The target is a cysteine proteinase inhibitor from a flowering plant (Mesangiospermae).

Target sequence: MLQAVATNDPVVQDAADHAVKTIQQRSNSLLPYELKEIVHANAEVLEDFAKLNMVLKVKRGDKEEKFEVEVHHKNEGTYHVNHMEQDHS

Starting nanobody, numbered sequentially: QVQLVESGGGLVQPGGSLRLSCAASGFTISTYDMGWYRQAPGKQRELVARFDTGGSTNYADSVKGRFTISGDNAKNTVYLQMNSLKPEDTAVYYCNAVRRISSNPLLAFEYWGQGTQVTVSS

Predicted structure:
């Protein structure tokens, strides 16, 4: 069952930072992506990983972009972006 | 697949010693709070010994000075050295691993082993 998690929680911040690195890595942009805001976060602990669903506002140059991400916090302590989608609405 | 497998239990006379092992797979013990609990027939499960990732240890008063918890990261195994055993130490001993991932206490990985029987009898 997904649980709301405070956006200032270190696990949420770490997962968001990882997601921004993944966004940067997948882009062909020479401009850096910077995390501007974690809009909200939910988490659920499964047997082998915790699933974190987040909505992120990022900045690339002058532009603000919004992403919906699902990040897995593996039981060994690493993060993996399972899904991300840019919100164009 | 996460597993905790206890071993080393058995029958021992009062005053004797045993060393319990808890072999972990599917995670690295150095990133978890690791512990031993025990449950005697008709009693609730109780903490015996625990260490956290910061190196702090905690022992039940009834075992202080007699039991020692330790870990071997290379073997991914946690031990309980039990000395000066008494009949009241008779119980099933369980290995436990916990990793909290958030200040929300519901968000934690927690695993239990199957248990190993320790019987202290003359």
């Amino acid at each position: 069952m997904l649980q709301a998690v405070a956006t200032n929680d270190p696990v949420v911040q770490d997962a968001a930072d990882h997601a921004v690195k993944t966004i940067q890595q997948r882009s062909n942009s020479l401009l850096p992506y910077e995390l501007k805001e974690i809009v909200h976060a939910n988490a659920e602990v499964l047997e082998d990983f915790a699933k974190l669903n987040m909505v992120l506002k990022v900045k690339r140059g002058d532009k603000e972009e919004k992403f919906e991400v699902e990040v897995h916090h593996k039981n060994e302590g690493t993060y993996h972006v399972n899904h991300m989608e840019q919100d164009h609405s | 697949q996460v597993q905790l497998v206890e071993s080393g239990g058995g029958l021992v006379q009062p005053g004797g010693s045993l060393r319990l092992s808890c072999a972990a797979s599917g995670f690295t013990i150095s990133t978890y709070d690791m512990g031993w609990y025990r449950q005697a027939p008709g009693k609730q499960r109780e903490l015996v010994a625990r260490f956290d990732t910061g190196g702090s240890t905690n022992y039940a008063d009834s075992v202080k000075g007699r039991f020692t918890i330790s870990g071997d990261n290379a073997k991914n195994t946690v031990y309980l050295q039990m000395n000066s055993l008494k009949p009241e130490d008779t119980a099933v001993y369980y290995c436990n691993a916990v990793r909290r991932i958030s200040s929300n206490p519901l968000l934690a990985f927690e695993y239990w082993g199957q248990g190993t029987q320790v019987t202290v009898s003359s």

All structures and outcomes here are computed predictions, and none has been tested by experiment.

What does R99K/S102D do to the starting design? Both residues lie in the binder's CDR3 loop, where R99 grazes target H73, N75, E76 and G77, and S102 hydrogen-bonds to target D9.

Result: The design is predicted to bind much more weakly, with no reliable placement on the target. An aspartate beside D9 may be repelled, though the edits are not tested separately. The start remains the working design.

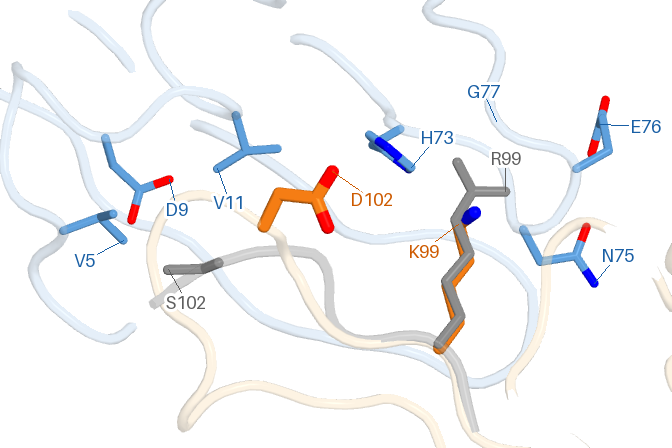
R99K/S102D laid onto the earlier pose near target D9 and N75, with old side chains gray, new ones orange and target residues blue. These views use one predicted model apiece and draw its polar contacts as dashes; the discussion ignores those that don't recur across predictions.

How does L107Y/Y111H fare? In CDR3, L107 rests against target A43 and V45, and Y111 hydrogen-bonds to the backbone of target E47.

Result: Predicted binding is greatly reduced, and no convincing complex emerges. Tyrosine may be too bulky for the leucine's spot, or histidine too short to reach E47. Neither edit is kept.

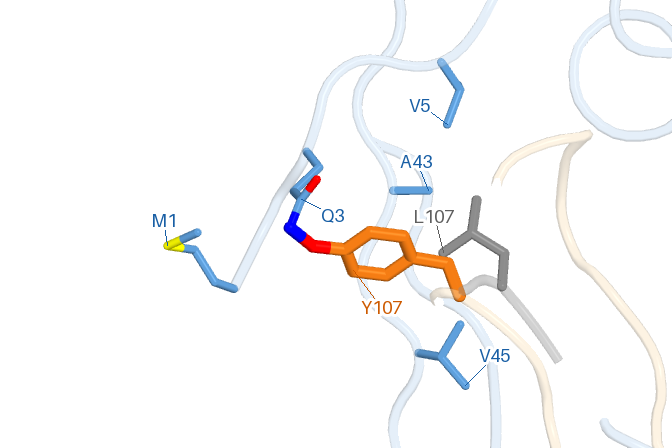
L107Y with target Q3, V5, A43 and V45.

What about F109Q alone? This CDR3 phenylalanine lies against target V45, F49, A50, K74 and N75.

Result: The edit is predicted to be severely damaging, leaving the binding mode uncertain, and it is dropped. A flexible, polar glutamine probably cannot replace a flat ring on this partly hydrophobic surface.

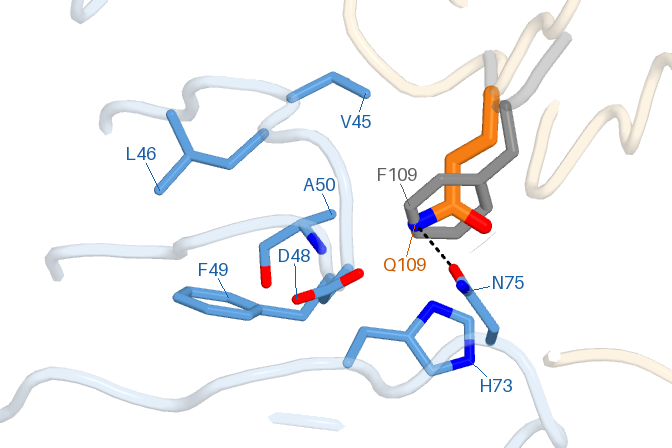
F109Q among target residues including V45, F49, A50 and N75.

What follows from G26R/L107N? G26, in CDR1, makes a backbone hydrogen bond to target N75, while L107 covers target A43 and V45.

Result: Predicted binding falls sharply, and the nanobody has no dependable position. Asparagine is a poor chemical match for those nonpolar side chains, and arginine may disturb the backbone shape that glycine allows. The working design stays as it is.

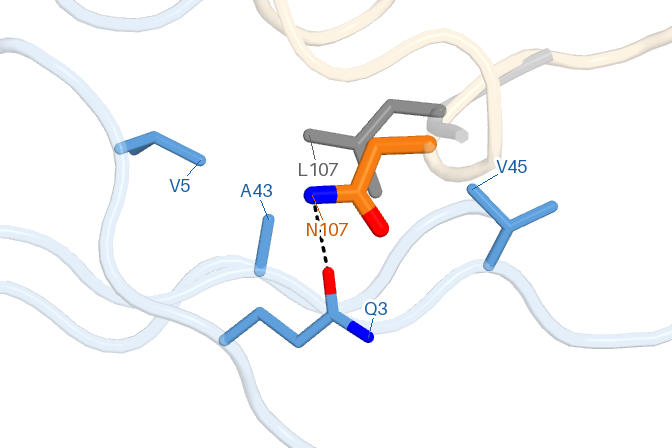
L107N beside target Q3, V5, A43 and V45.

How does R99K/S103N compare? R99 skims the target's H73 to G77 stretch, and CDR3 residue S103 hydrogen-bonds to target D9 through both backbone and side chain.

Result: This design is predicted to bind more tightly and becomes the working design. K99 only brushes N75, and N103 keeps just the backbone bond to D9, so the contacts do not explain the gain. Since K99 is acceptable here, S102D looks the likelier cause of the first design's loss.

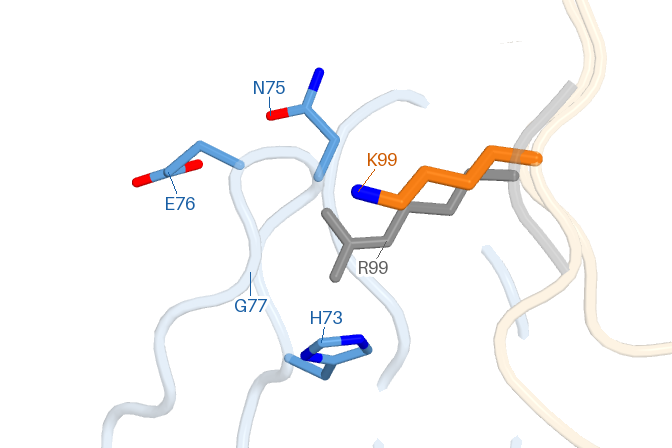
R99K near target H73, N75, E76 and G77.

What happens with Y32F/S102G? In the working design, Y32 of CDR1 has only slight contact with target N75, and S102 hydrogen-bonds to target D9.

Result: Predicted binding is greatly improved, and both edits are carried forward. F32 still just grazes N75, and G102 lightly touches D9 and V11. Elsewhere, binder framework residue V2 now lies against target E47 and bonds to it through its own backbone, while K99 bonds to the backbone of N75. Removing the two hydroxyls may let the nanobody settle differently, but neither edit can claim the credit alone.

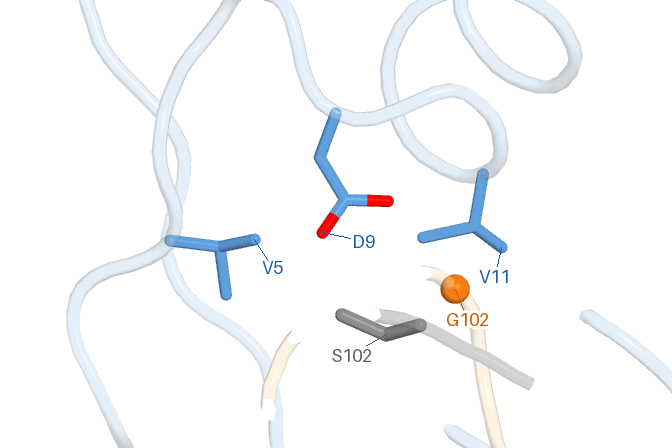
S102G with target V5, D9 and V11.

What is the effect of A108K? This CDR3 alanine makes only glancing contact with target V45.

Result: The edit is predicted to be advantageous and joins the working design. Lysine touches V45 just as lightly, so no new contact accounts for the gain. Its positive charge may complement the nearby acidic stretch of the target, which includes E47 and D48.

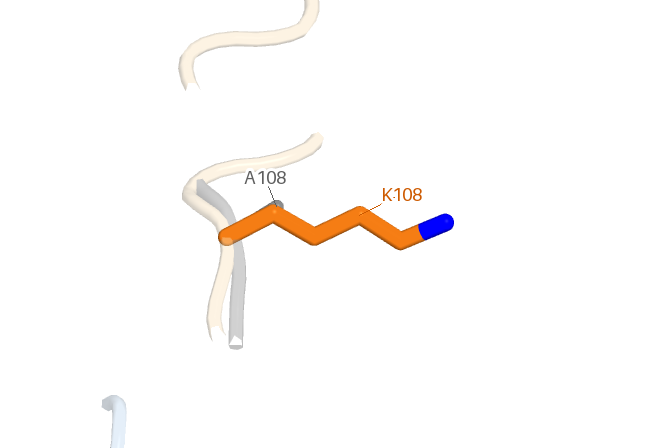
Close-up of the binder edit A108K.

How does the working design respond to Y111S? Y111 now lies against target E47 and hydrogen-bonds to both that residue's backbone and target N75.

Result: The design is predicted to bind far more weakly and is set aside. S111 has no lasting contact with the target, and binder F109 loses its contact with target D48. Serine keeps a hydroxyl but apparently lacks the reach and packing surface of the ring.

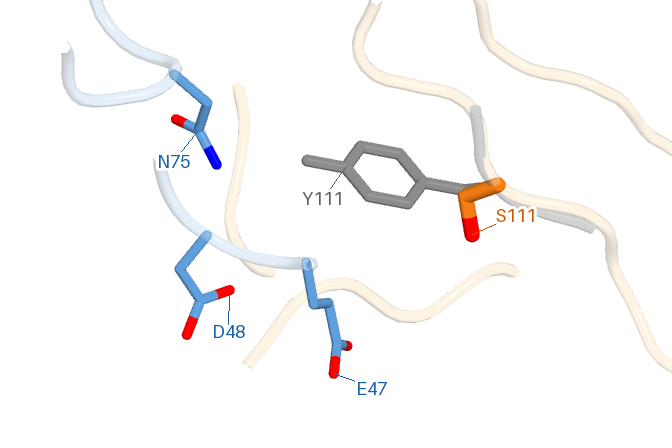
Y111S with target E47, D48 and N75.

What does N103E change? N103 bonds to target D9 through its backbone and rests on target P10.

Result: Predicted binding is essentially unchanged, and the working design keeps N103. Glutamate preserves both interactions. A backbone bond needs no particular side chain, which may be why even a negative charge is accepted here.

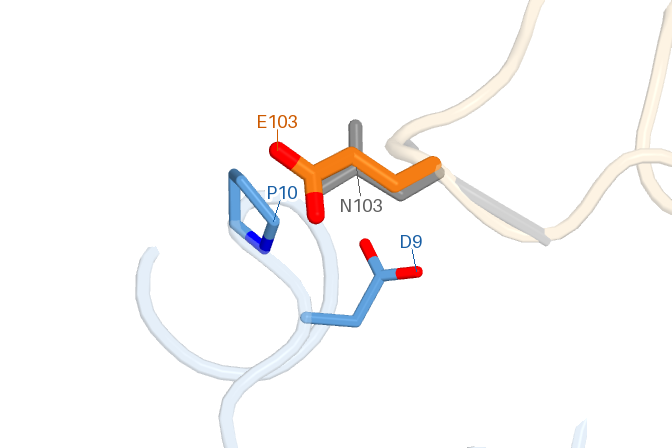
N103E next to target D9 and P10.

Where does I101F lead? This CDR3 isoleucine sits against target V11 and V45.

Result: The edit is predicted to be tolerated, with no clear gain, so I101 stays. The ring keeps V11 and reaches target A50 and H73 in place of V45. Binder N104 gains contact with target V5, while L107 loses A43 and V45. The gains and losses seem to cancel.

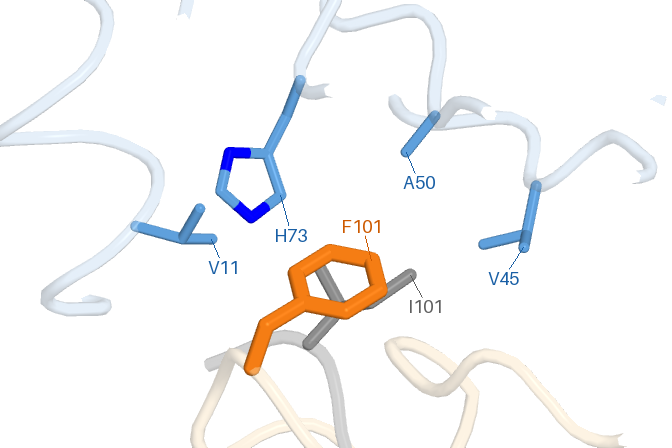
I101F among target V11, V45, A50 and H73.

What comes of F27L/L107N? F27, in CDR1, just brushes target N75, while L107 now spreads over target Q3, V5, A43 and V45.

Result: Predicted binding is strongly reduced, with no trustworthy arrangement of the two proteins, and the pair is discarded. L107N has now accompanied a large loss with different partner edits. That suggests this mostly nonpolar patch suits a hydrophobic side chain, although F27L may contribute.

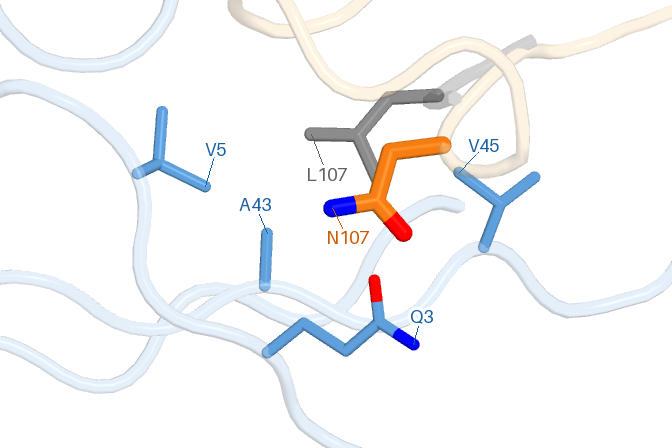
L107N facing target Q3, V5, A43 and V45.

How does F109P/Y111F turn out? F109 contacts target V45, D48, F49, K74 and N75, and Y111 rests on target E47 while hydrogen-bonding to its backbone and to N75.

Result: The pair is predicted to be highly damaging, and the complex cannot be modelled with confidence. Proline removes a ring's broad surface and constrains the loop, while phenylalanine lacks the tyrosine hydroxyl. Either could matter, and neither is kept.

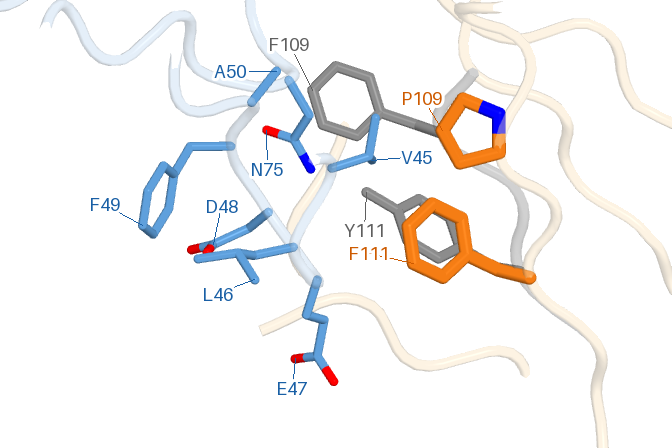
F109P/Y111F laid onto the earlier pose, near target V45, E47, F49 and N75.

What about V98E/G102L? V98, in CDR3, has no persistent contact with the target, and G102 sits lightly against target D9 and V11.

Result: This design is predicted to bind much more weakly and is not adopted. E98 makes no stable contact either, while L102 presses on V5, D9 and V11. Binder I101 trades V11 for target A50, N103 leaves P10, and N104 loses its backbone bond to D9. Leucine may displace the neighboring loop residues, though the new charge at 98 could also unsettle CDR3.

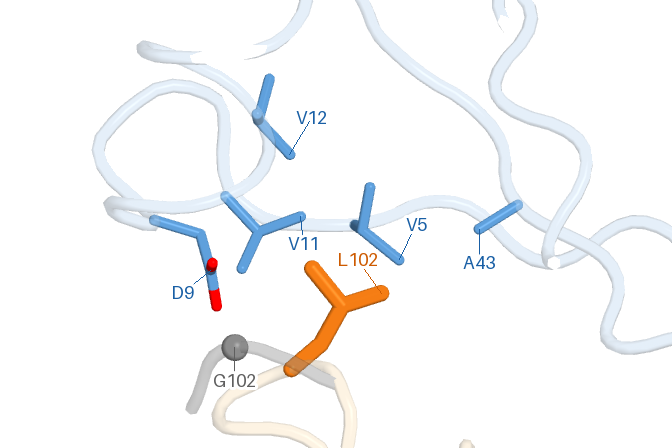
G102L among target V5, D9, V11, V12 and A43.

What does F109H/Y111F do? F109 spans the target surface from V45 and F49 to K74 and N75, and Y111 hydrogen-bonds to target N75 and the E47 backbone.

Result: Predicted binding drops steeply, no credible pose is found, and the working design stands. Both positions remain aromatic, so rings alone are not enough. Histidine may be too small and polar at 109, or the hydroxyl at 111 may be needed.

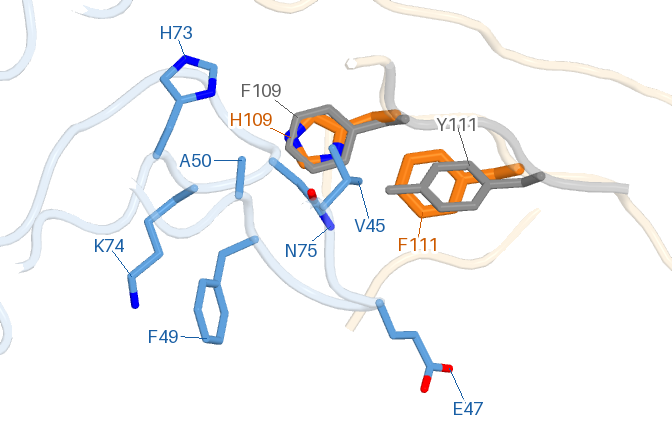
F109H/Y111F with target residues including V45, E47, F49 and N75.

What happens when G102S/K108A restores two starting residues? G102 grazes target D9 and V11, and K108 grazes target V45.

Result: Predicted binding is reduced, so G102 and K108 stay. A108 still brushes V45 and S102 regains its bond to D9, but the I101 contact with V11, the N103 contact with P10 and the N104 backbone bond to D9 disappear. The same contacts vanished in the L102 design, hinting that glycine lets this loop fit closely. Giving up K108, which helped on its own, could also explain the decline.

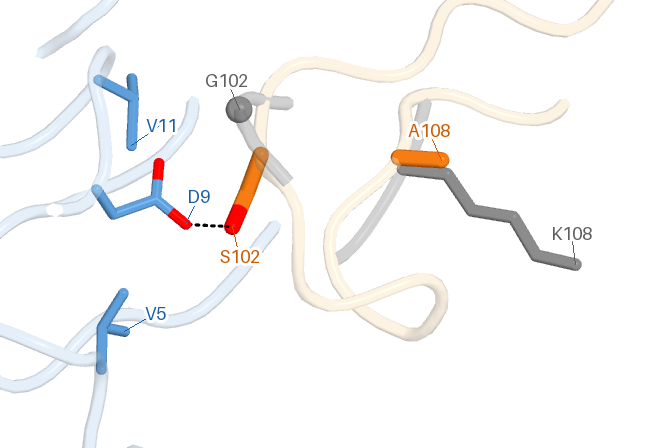
G102S/K108A, with target V5, D9 and V11.

How does F32M/I101L compare? F32 is in slight contact with target N75, and I101 lies against target V11 and V45.

Result: The design is predicted to bind far more weakly and is not retained. M32 has no consistent target contact, and L101 only skims V11, V45, A50 and H73. Binder F109 picks up A50, but V2 loses its hold on target E47 and G26 its bond to N75. Leucine may fill the site less well than isoleucine or phenylalanine, or losing the ring at 32 may shift CDR1.

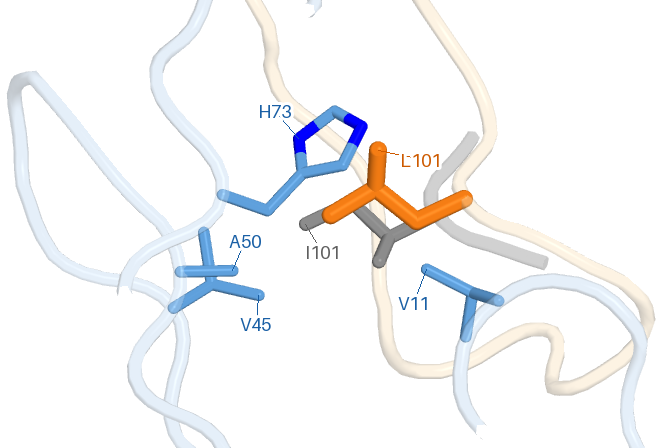
I101L near target V11, V45, A50 and H73.

The best design overall carries Y32F/R99K/S102G/S103N/A108K. It is predicted to bind much more tightly than the start, and its interface is modelled with confidence.

Final sequence: QVQLVESGGGLVQPGGSLRLSCAASGFTISTFDMGWYRQAPGKQRELVARFDTGGSTNYADSVKGRFTISGDNAKNTVYLQMNSLKPEDTAVYYCNAVKRIGNNPLLKFEYWGQGTQVTVSS

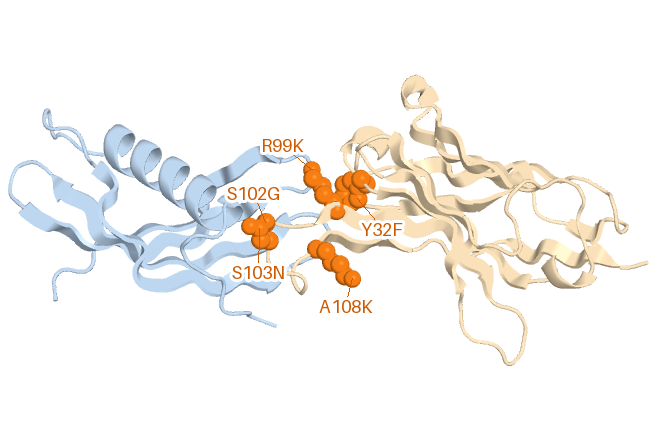
The whole final complex, with the target pale blue, the binder pale orange and side chains that differ from the start as orange spheres.

The predictions favor a binder whose CDR3 covers the target surface around V45 with hydrophobic side chains: isoleucine or phenylalanine at 101, leucine at 107 and phenylalanine at 109. Tyrosine at 111 reaches target E47 and N75, supported by binder V2 at E47 and by G26 and K99 at N75. Near target D9, they favor glycine at 102 and backbone bonds from 103 and 104, with asparagine or glutamate acceptable at 103. Lysine is preferred to alanine at 108, and F32 is favored together with G102.

The clearest edits to avoid are F109Q and Y111S, each predicted to be very damaging alone. Paired edits also argue, less directly, against polar residues at 107 and against acidic or bulky ones at 102.